# Redesigning a minibinder against a DUF3861 protein

The target is a DUF3861 domain-containing protein from Gammaproteobacteria.

Target sequence: MSTKSAHLFRISVEKIDGPADYAGTSAPLAFEVESHDDILAIVDRVRAGMAFTADEASALALGVKLLGGVVLTHRRDPLFADIQPALRGFIGNLKSRVASTASQGQWKESS

Starting binder sequence: GPETSAELKEDFFLYLEVNGWDPKFKMKGVINEAAEIYLLMDKKTQKEVLKELKGKEKFKSFLKKLKKAIQ

A model of the two together, with the target as the first chain:
């Protein structure tokens, strides 16, 4: 585990409705992620900063953060070569949109 | 093989965008890892990176802390 400069998060996905899988059951997924950022604070900022629904904003923020971590770890893997410039640009734009909304309205600072 | 300075510059900015969500950049880990990437670049690329950071208000706090870390 990274020490005092990182956060540790558990990510869980559970199917709560819908058709059964081919085996008739679906096991929940869980895994752990280290992050310098407080991922929950990022999700809150994106939810507050976007015109999307809260669930869409949460999915966007979490998805971007998780994808970015994997891409950075494996940045030389050819799988990720074409996406890296686009991902950098997209995250930069997302941050700018969130910051612009905070300047125009009431935005709670993360602690 | 070893990364070129152009690749290191791309790595630096990708790292910064993926991990630099705190506008005050209070997490020393983010600053220190960015500094490690920066210090592997050649001098020309380092100057380009500093120039790009200086041109953007959103990186003002980061640039101040980066300069301190790379002294």
């Amino acid at each position: 585990m990274s020490t005092k400069s990182a956060h540790l998060f558990r990510i869980s996905v559970e199917k709560i409705d819908g058709p059964a899988d081919y085996a008739g059951t679906s096991a929940p997924l869980a895994f752990e992620v280290e992050s310098h950022d407080d991922i929950l604070a990022i999700v809150d900022r994106v939810r507050a900063g976007m015109a999307f629904t809260a669930d869409e904003a949460s999915a966007l923020a979490l998805g971007v953060k998780l994808l970015g971590g994997v891409v950075l770890t494996h940045r030389r893997d050819p799988l990720f070569a074409d996406i890296q410039p686009a991902l950098r640009g997209f995250i930069g734009n997302l941050k700018s949109r969130v910051a612009s909304t905070a300047s125009q309205g009431q935005w709670k600072e993360s602690s | 093989g070893p990364e070129t300075s152009a690749e290191l510059k791309e790595d630096f900015f990708l790292y910064l965008e993926v991990n630099g969500w705190d506008p005050k950049f209070k997490m020393k880990g983010v600053i220190n890892e960015a500094a490690e990437i920066y210090l592997l670049m050649d001098k020309k690329t380092q100057k380009e990176v500093l120039k790009e950071l200086k041109g953007k208000e959103k990186f003002k706090s980061f640039l101040k802390k980066l300069k301190k870390a790379i002294q």

All structures and binding outcomes described here are computational predictions, and none has been measured.

## Step 1: Y15K/L16Q

The bottom line on Y15K/L16Q is poorer predicted binding than the starting design. Both positions lie in the binder's first helix and keep their contacts: position 15 rests against target Leu72, and the backbone at 16 hydrogen-bonds to target Lys95. Lysine may suit a leucine neighbour less well than tyrosine does, but neither change is tested alone.

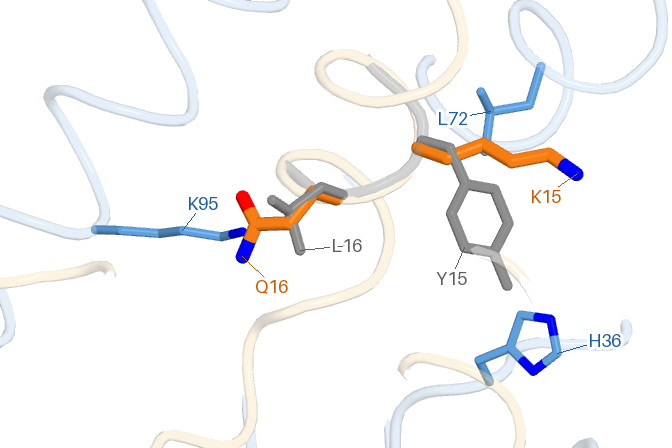
Y15K/L16Q, with old side chains in gray, new ones in orange, and target His36, Leu72 and Lys95 in blue. Here and below, any dashes link polar atoms that lie close in one sampled model; a bond that most other predictions lack is treated as absent in the text.

## Step 2: Y15W

With Y15W in place, the target is predicted to be engaged about as well as by the starting design. Tryptophan leans on target Leu72 just as tyrosine does. The larger ring finds no additional partner, and the binder keeps Tyr15.

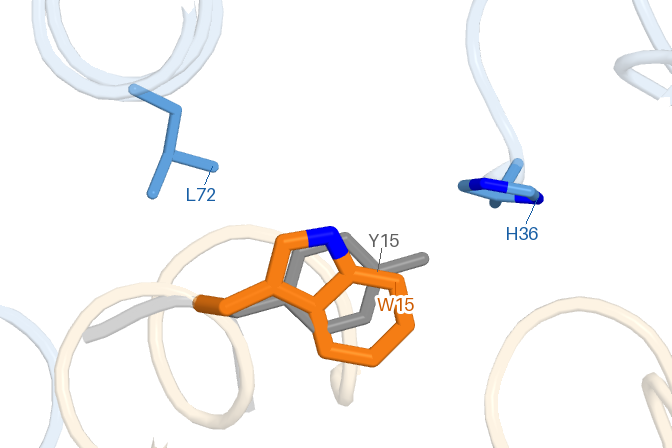
Y15W beside target His36 and Leu72.

## Step 3: E7D

For this binder, E7D is predicted to be binding-neutral. Either acid at this first-helix position only grazes target Arg76. Binder Glu3 gains a salt bridge to that arginine, but without apparent benefit, so the change is dropped.

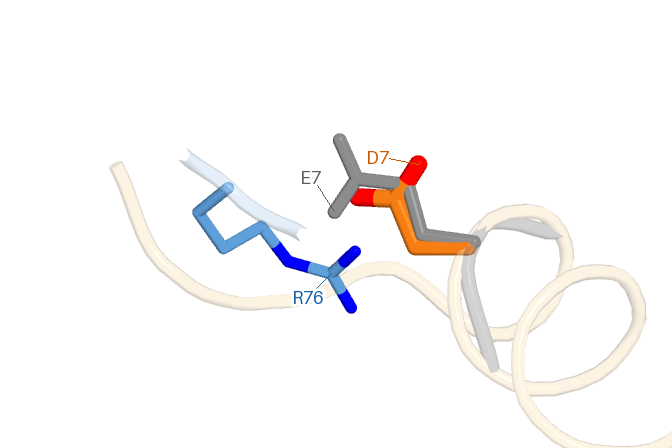
E7D near target Arg76.

## Step 4: E17F

The computed result of E17F is poorer binding. Glu17, in the binder's first helix, lies against target Ile91 and forms a salt bridge with target Lys95. Phenylalanine keeps the backbone hydrogen bond to that lysine but cannot pair with its charge, and it settles against target Arg88 and Gly92 instead. Binder Leu14, Trp21 and Glu33 also lose contacts. The missing salt bridge is a plausible cause, and Glu17 stays.

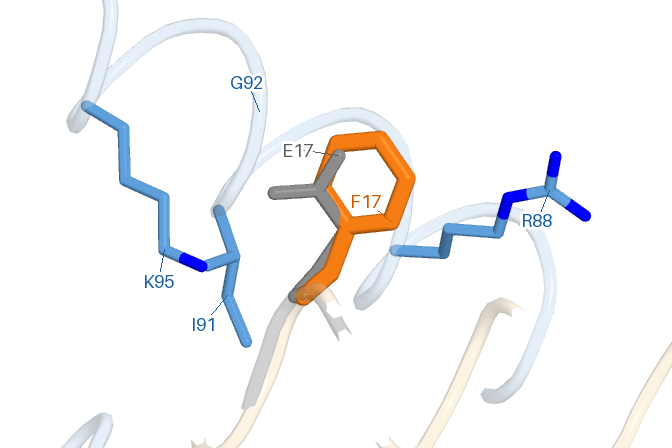
E17F among target Arg88, Ile91, Gly92 and Lys95.

## Step 5: E33N

With E33N, the modelled binder holds the target about as well as the starting design does. Asparagine preserves the hydrogen bond from the binder's second helix to target His36, suggesting that this bond needs no negative charge. Binder Lys58 adds a hydrogen bond to the backbone of target Gly92, to no evident advantage. The starting design remains the best so far.

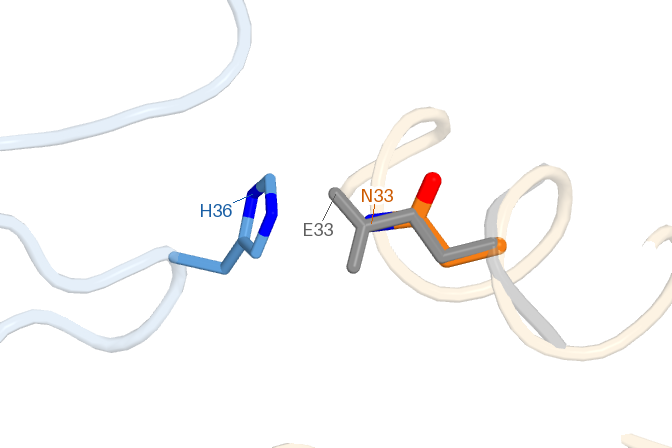
E33N beside target His36.

## Step 6: D11Y

D11Y is predicted to help binding. Asp11, in the binder's first helix, forms salt bridges with target Arg75 and Arg76. Tyrosine gives these up, but still rests against Arg75 and also reaches target Leu72. Covering nonpolar surface with a ring may be worth more here than charge pairs that compete with water.

Elsewhere, the backbone of binder Gly1 gains a hydrogen bond to target Arg76, binder Glu33 loses its bond to target His36, and binder Lys56 approaches the like-charged target Arg88. D11Y is carried forward.

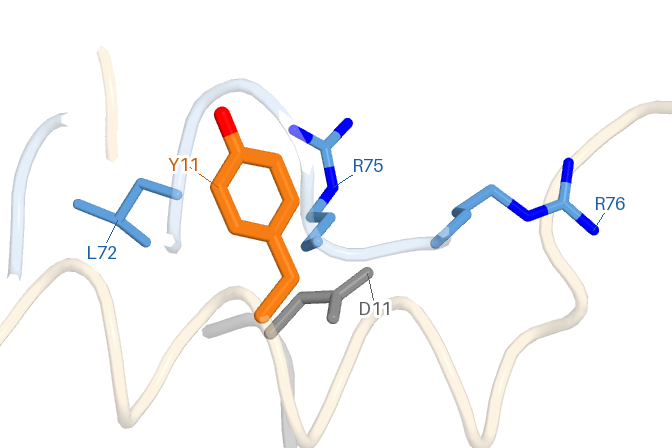
D11Y with target Leu72, Arg75 and Arg76.

## Step 7: F13H

On balance, F13H leaves predicted binding unaffected. Either ring at this first-helix position lies against target Arg88. The salt bridge from binder Glu52 to that arginine disappears without a clear penalty, hinting that it is dispensable. The binder retains Phe13.

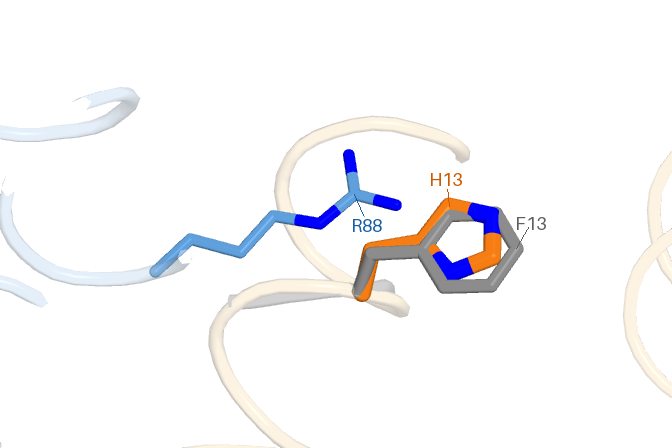
F13H next to target Arg88.

## Step 8: Y11L

With Y11L in place, predicted engagement is weaker than in the best design so far. Leucine still touches target Arg75 but no longer reaches target Leu72. Binder Glu7 also loses a salt bridge to target Arg76, and binder Asn19 a hydrogen bond to target Lys65. Hydrophobicity alone seems insufficient at position 11, where tyrosine's longer, flat side chain may be what spans both partners. Tyr11 stays.

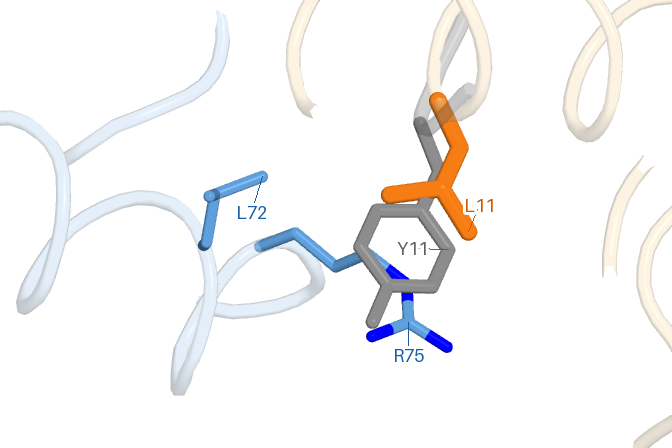
Y11L with target Leu72 and Arg75.

## Step 9: V18W

For this binder, V18W is computed to be binding-neutral. Val18, late in the binder's first helix, sits against target Gly68 and Leu72, with a backbone hydrogen bond to target Lys65. Tryptophan keeps these, spreads onto target Lys65, Gly69 and Ile91, and hydrogen-bonds to the backbone of that lysine. However, binder Leu16 and Asn19 lose their hydrogen bonds to the target, which may cancel the gain. The change is not kept.

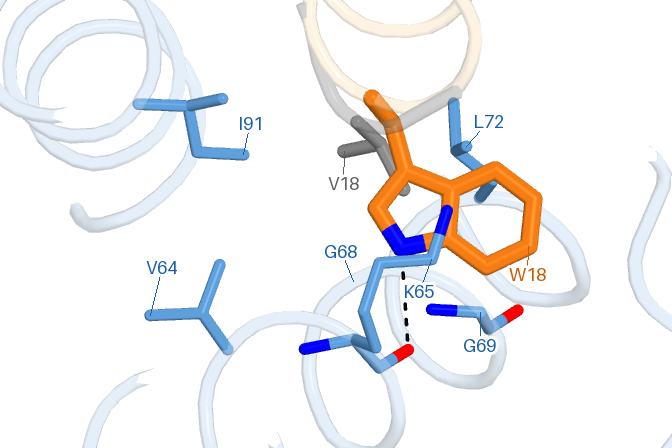
V18W among target Lys65, Gly68, Gly69, Leu72 and Ile91.

## Step 10: W21Y

The bottom line on W21Y is much poorer predicted binding. Trp21, in the loop after the binder's first helix, nestles among target Asp37, Ile42, Val46, Lys65, Ile91, Leu94 and Lys95. Of these, tyrosine retains only Ile42, Lys65 and Lys95, alongside a backbone hydrogen bond to target Arg45. Its smaller ring probably leaves a largely hydrophobic pocket underfilled. Trp21 is retained.

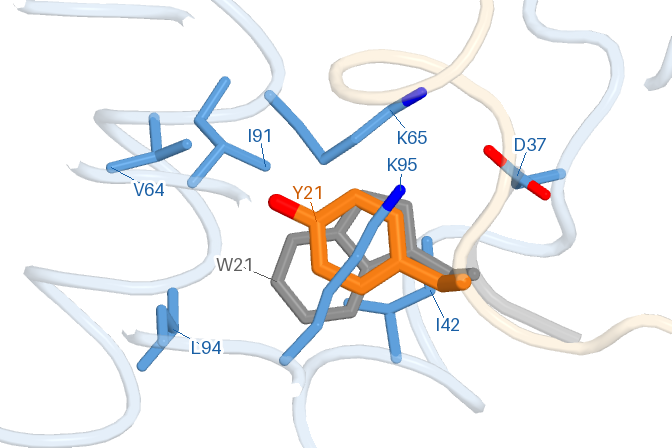
W21Y surrounded by target Asp37, Ile42, Lys65, Ile91, Leu94 and Lys95.

## Step 11: M27D/E33D

With M27D/E33D in place, the target is predicted to be engaged better than by the best design so far. In a binder loop, Met27 rests on target His7, whereas aspartate only brushes target Ala6 and His36. In the second helix, Glu33 makes a glancing contact with target Ser2, whereas aspartate hydrogen-bonds to target His36. Binder Asn19 loses its bond to target Lys65.

The new hydrogen bond may contribute, but the contacts explain the gain only weakly and neither change is isolated. Both are carried forward.

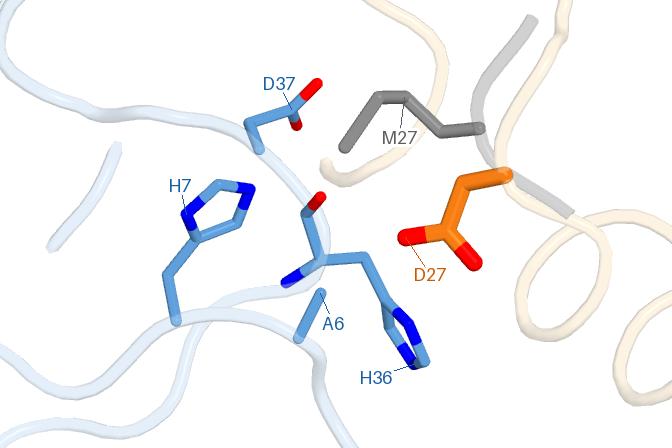
M27D near target Ala6, His7, His36 and Asp37.

## Step 12: E17H/I37L

E17H/I37L is predicted to hinder binding severely. Binder His17 keeps the contact with target Ile91 and adds target Arg88, but the salt bridge to target Lys95 is gone. In the binder's second helix, Leu37 reaches target Met1, where isoleucine has no stable partner. Binder Trp21 also slips away from target Lys65 and Ile91. The lost charge pair echoes E17F, although I37L may share the blame. Neither change is kept.

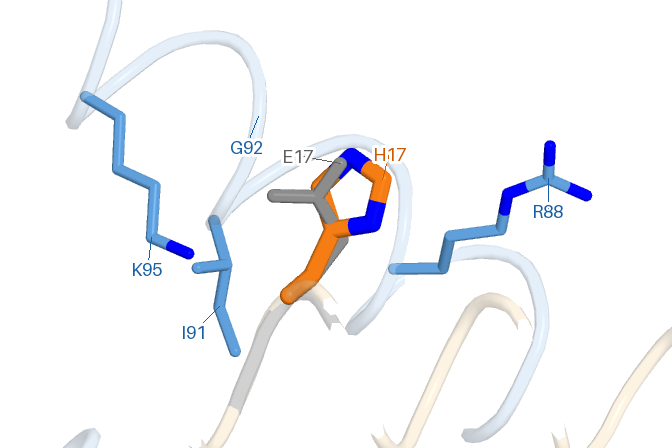
E17H among target Arg88, Ile91, Gly92 and Lys95.

## Step 13: V18H

The computed result of V18H is improved binding. Histidine preserves valine's contacts with target Gly68 and Leu72 and its backbone bond to target Lys65, and now also lies against that lysine. Binder Glu10 settles onto target Gln84 and Pro85, and binder Asn19 onto target His36. In exchange, binder Leu16 loses its backbone bond, and binder Trp21 its contacts with target Lys65 and Ile91.

A compact polar ring may fit between the target's glycine and lysine better than either valine or bulky tryptophan. V18H is carried forward.

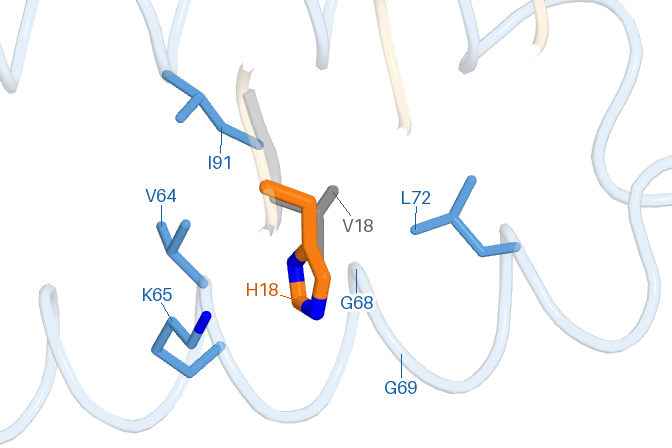
V18H with target Lys65, Gly68, Gly69 and Leu72.

## Step 14: L16I

With L16I, modelled engagement is about equal to that of the best design so far. Both isomers only skim target Lys95 from the first helix, so moving the side chain's branch point probably alters little at the interface. The binder keeps Leu16.

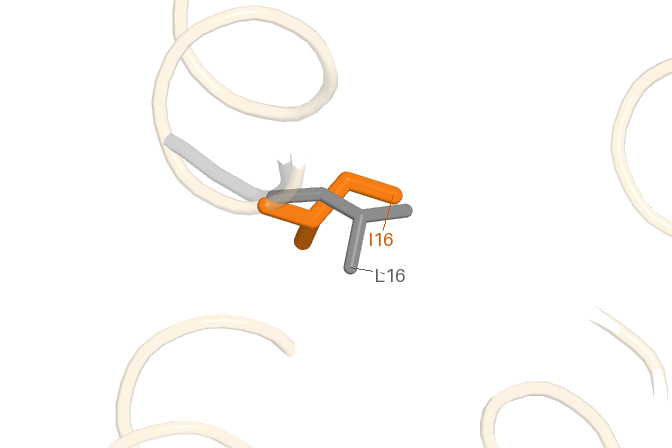
L16I, with no target residue near enough to be drawn.

## Step 15: H18F/D27G

For this binder, H18F/D27G is expected to hinder binding. Phenylalanine keeps histidine's contacts and adds target Gly69 and Ile91. Binder Asp27, which by now hydrogen-bonds to target His36, becomes a glycine with no lasting target contact. The lost bond, a looser loop or the less polar ring could each be responsible. As with V18W, broader contact at position 18 comes without a better design, and the pair is dropped.

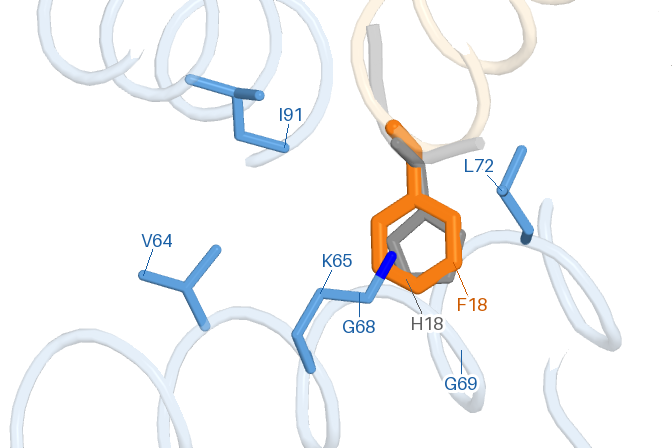
H18F among target Lys65, Gly68, Gly69, Leu72 and Ile91.

## Step 16: E3R/E52Q

The net effect of E3R/E52Q is far poorer predicted binding. Glu3, near the binder's N-terminus, forms a salt bridge with target Arg75 and rests on target Arg76, while arginine holds neither. In the binder's third helix, Gln52 replaces a salt bridge to target Arg88 with a faint contact. Binder Glu7 also loses its bridge to target Arg76, although binder Glu10 gains one to target Arg88.

Both changes make the binder less negative opposite an arginine-rich surface. Since the Glu52 bridge vanishes harmlessly in step 7, repulsion at position 3 is a reasonable but unproven suspect. Both are discarded.

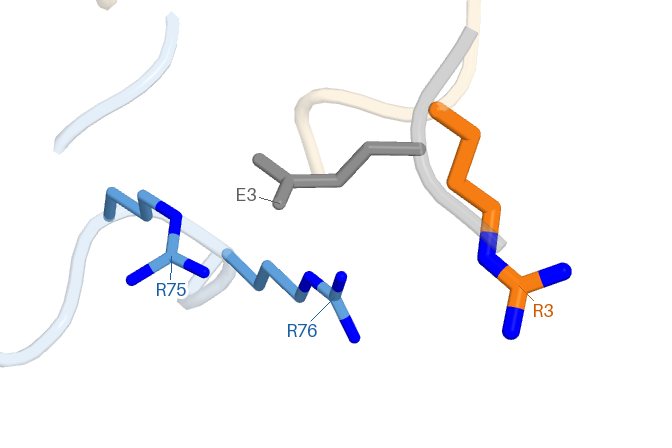
E3R near target Arg75 and Arg76.

## Step 17: L14Q/I37L

With L14Q/I37L in place, predicted engagement falls far below that of the best design so far. Leu14, in the binder's first helix, fits among target Leu72, Gln84, Leu87 and Arg88, and glutamine keeps only Gln84. Binder Ile37 now touches target Met1, a contact that leucine loses, and binder Glu10 leaves target Gln84 and Pro85. A polar amide probably suits the target's leucines poorly, but I37L also appears in the large decline of step 12 and cannot be cleared. Neither change is kept.

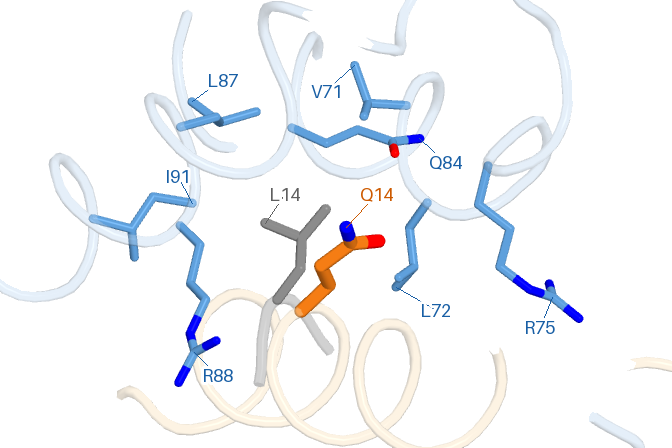
L14Q with target Leu72, Gln84, Leu87 and Arg88.

## Step 18: L14G/V30A

L14G/V30A is predicted to hinder binding. Binder Gly14 has only marginal contact with target Leu72 and Arg88, and nearby binder Glu10 and Tyr15 lose packing too. In the second helix, Ala30 still touches target His36 as valine does. Glycine plausibly leaves a cavity and destabilizes the first helix, though its effect is not separated from that of V30A. The pair is dropped.

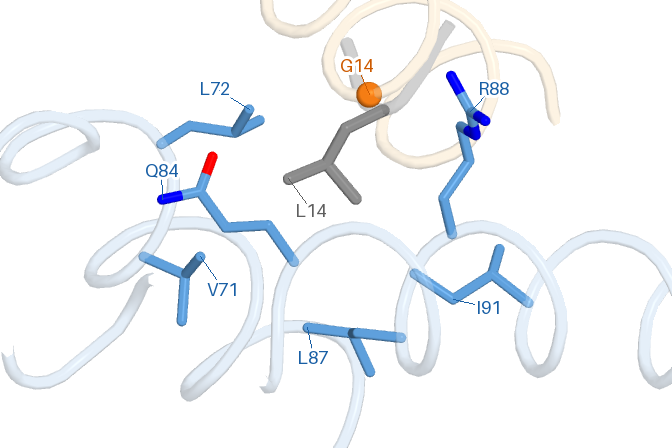
L14G with target Leu72, Gln84, Leu87 and Arg88.

## The final design

The best design overall comes from step 13 and carries D11Y/V18H/M27D/E33D. It is predicted to bind far better than the starting design, and its interface is modelled with confidence.

Final sequence: GPETSAELKEYFFLYLEHNGWDPKFKDKGVINDAAEIYLLMDKKTQKEVLKELKGKEKFKSFLKKLKKAIQ

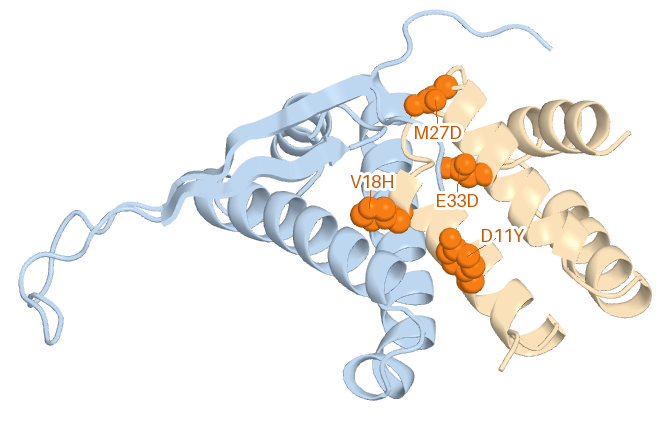
The final complex, with the target in pale blue, the binder in pale orange, and side chains that differ from the start as orange spheres.

## What this target wants from a binder

The predictions favor an interface built on the binder's first helix and the loop after it. Binder Trp21 supplies a large ring for the pocket at target Ile42, Val46 and Leu94. Binder Leu14 offers a nonpolar side chain to target Leu72 and Leu87, and binder Tyr11 spans target Leu72 and Arg75. At position 18, the preferred residue is histidine, a modest polar ring beside target Lys65 and Gly68.

Around this core, the predictions favor acids: binder Glu17 opposite target Lys95, binder Glu3 by target Arg75 and Arg76, and the binder's Asp27 and Asp33, as a pair, near the target's His36 and N-terminus. Binder positions 7, 13, 15 and 16 tolerate the similarly shaped replacements tried, without gain.

The models argue against shrinking Trp21, replacing the Tyr11 ring with leucine, or removing the charge of Glu17. With less certainty, because the changes come in pairs, they also disfavor a polar or absent side chain at position 14, leucine at 37, and added positive charge facing the target's arginines.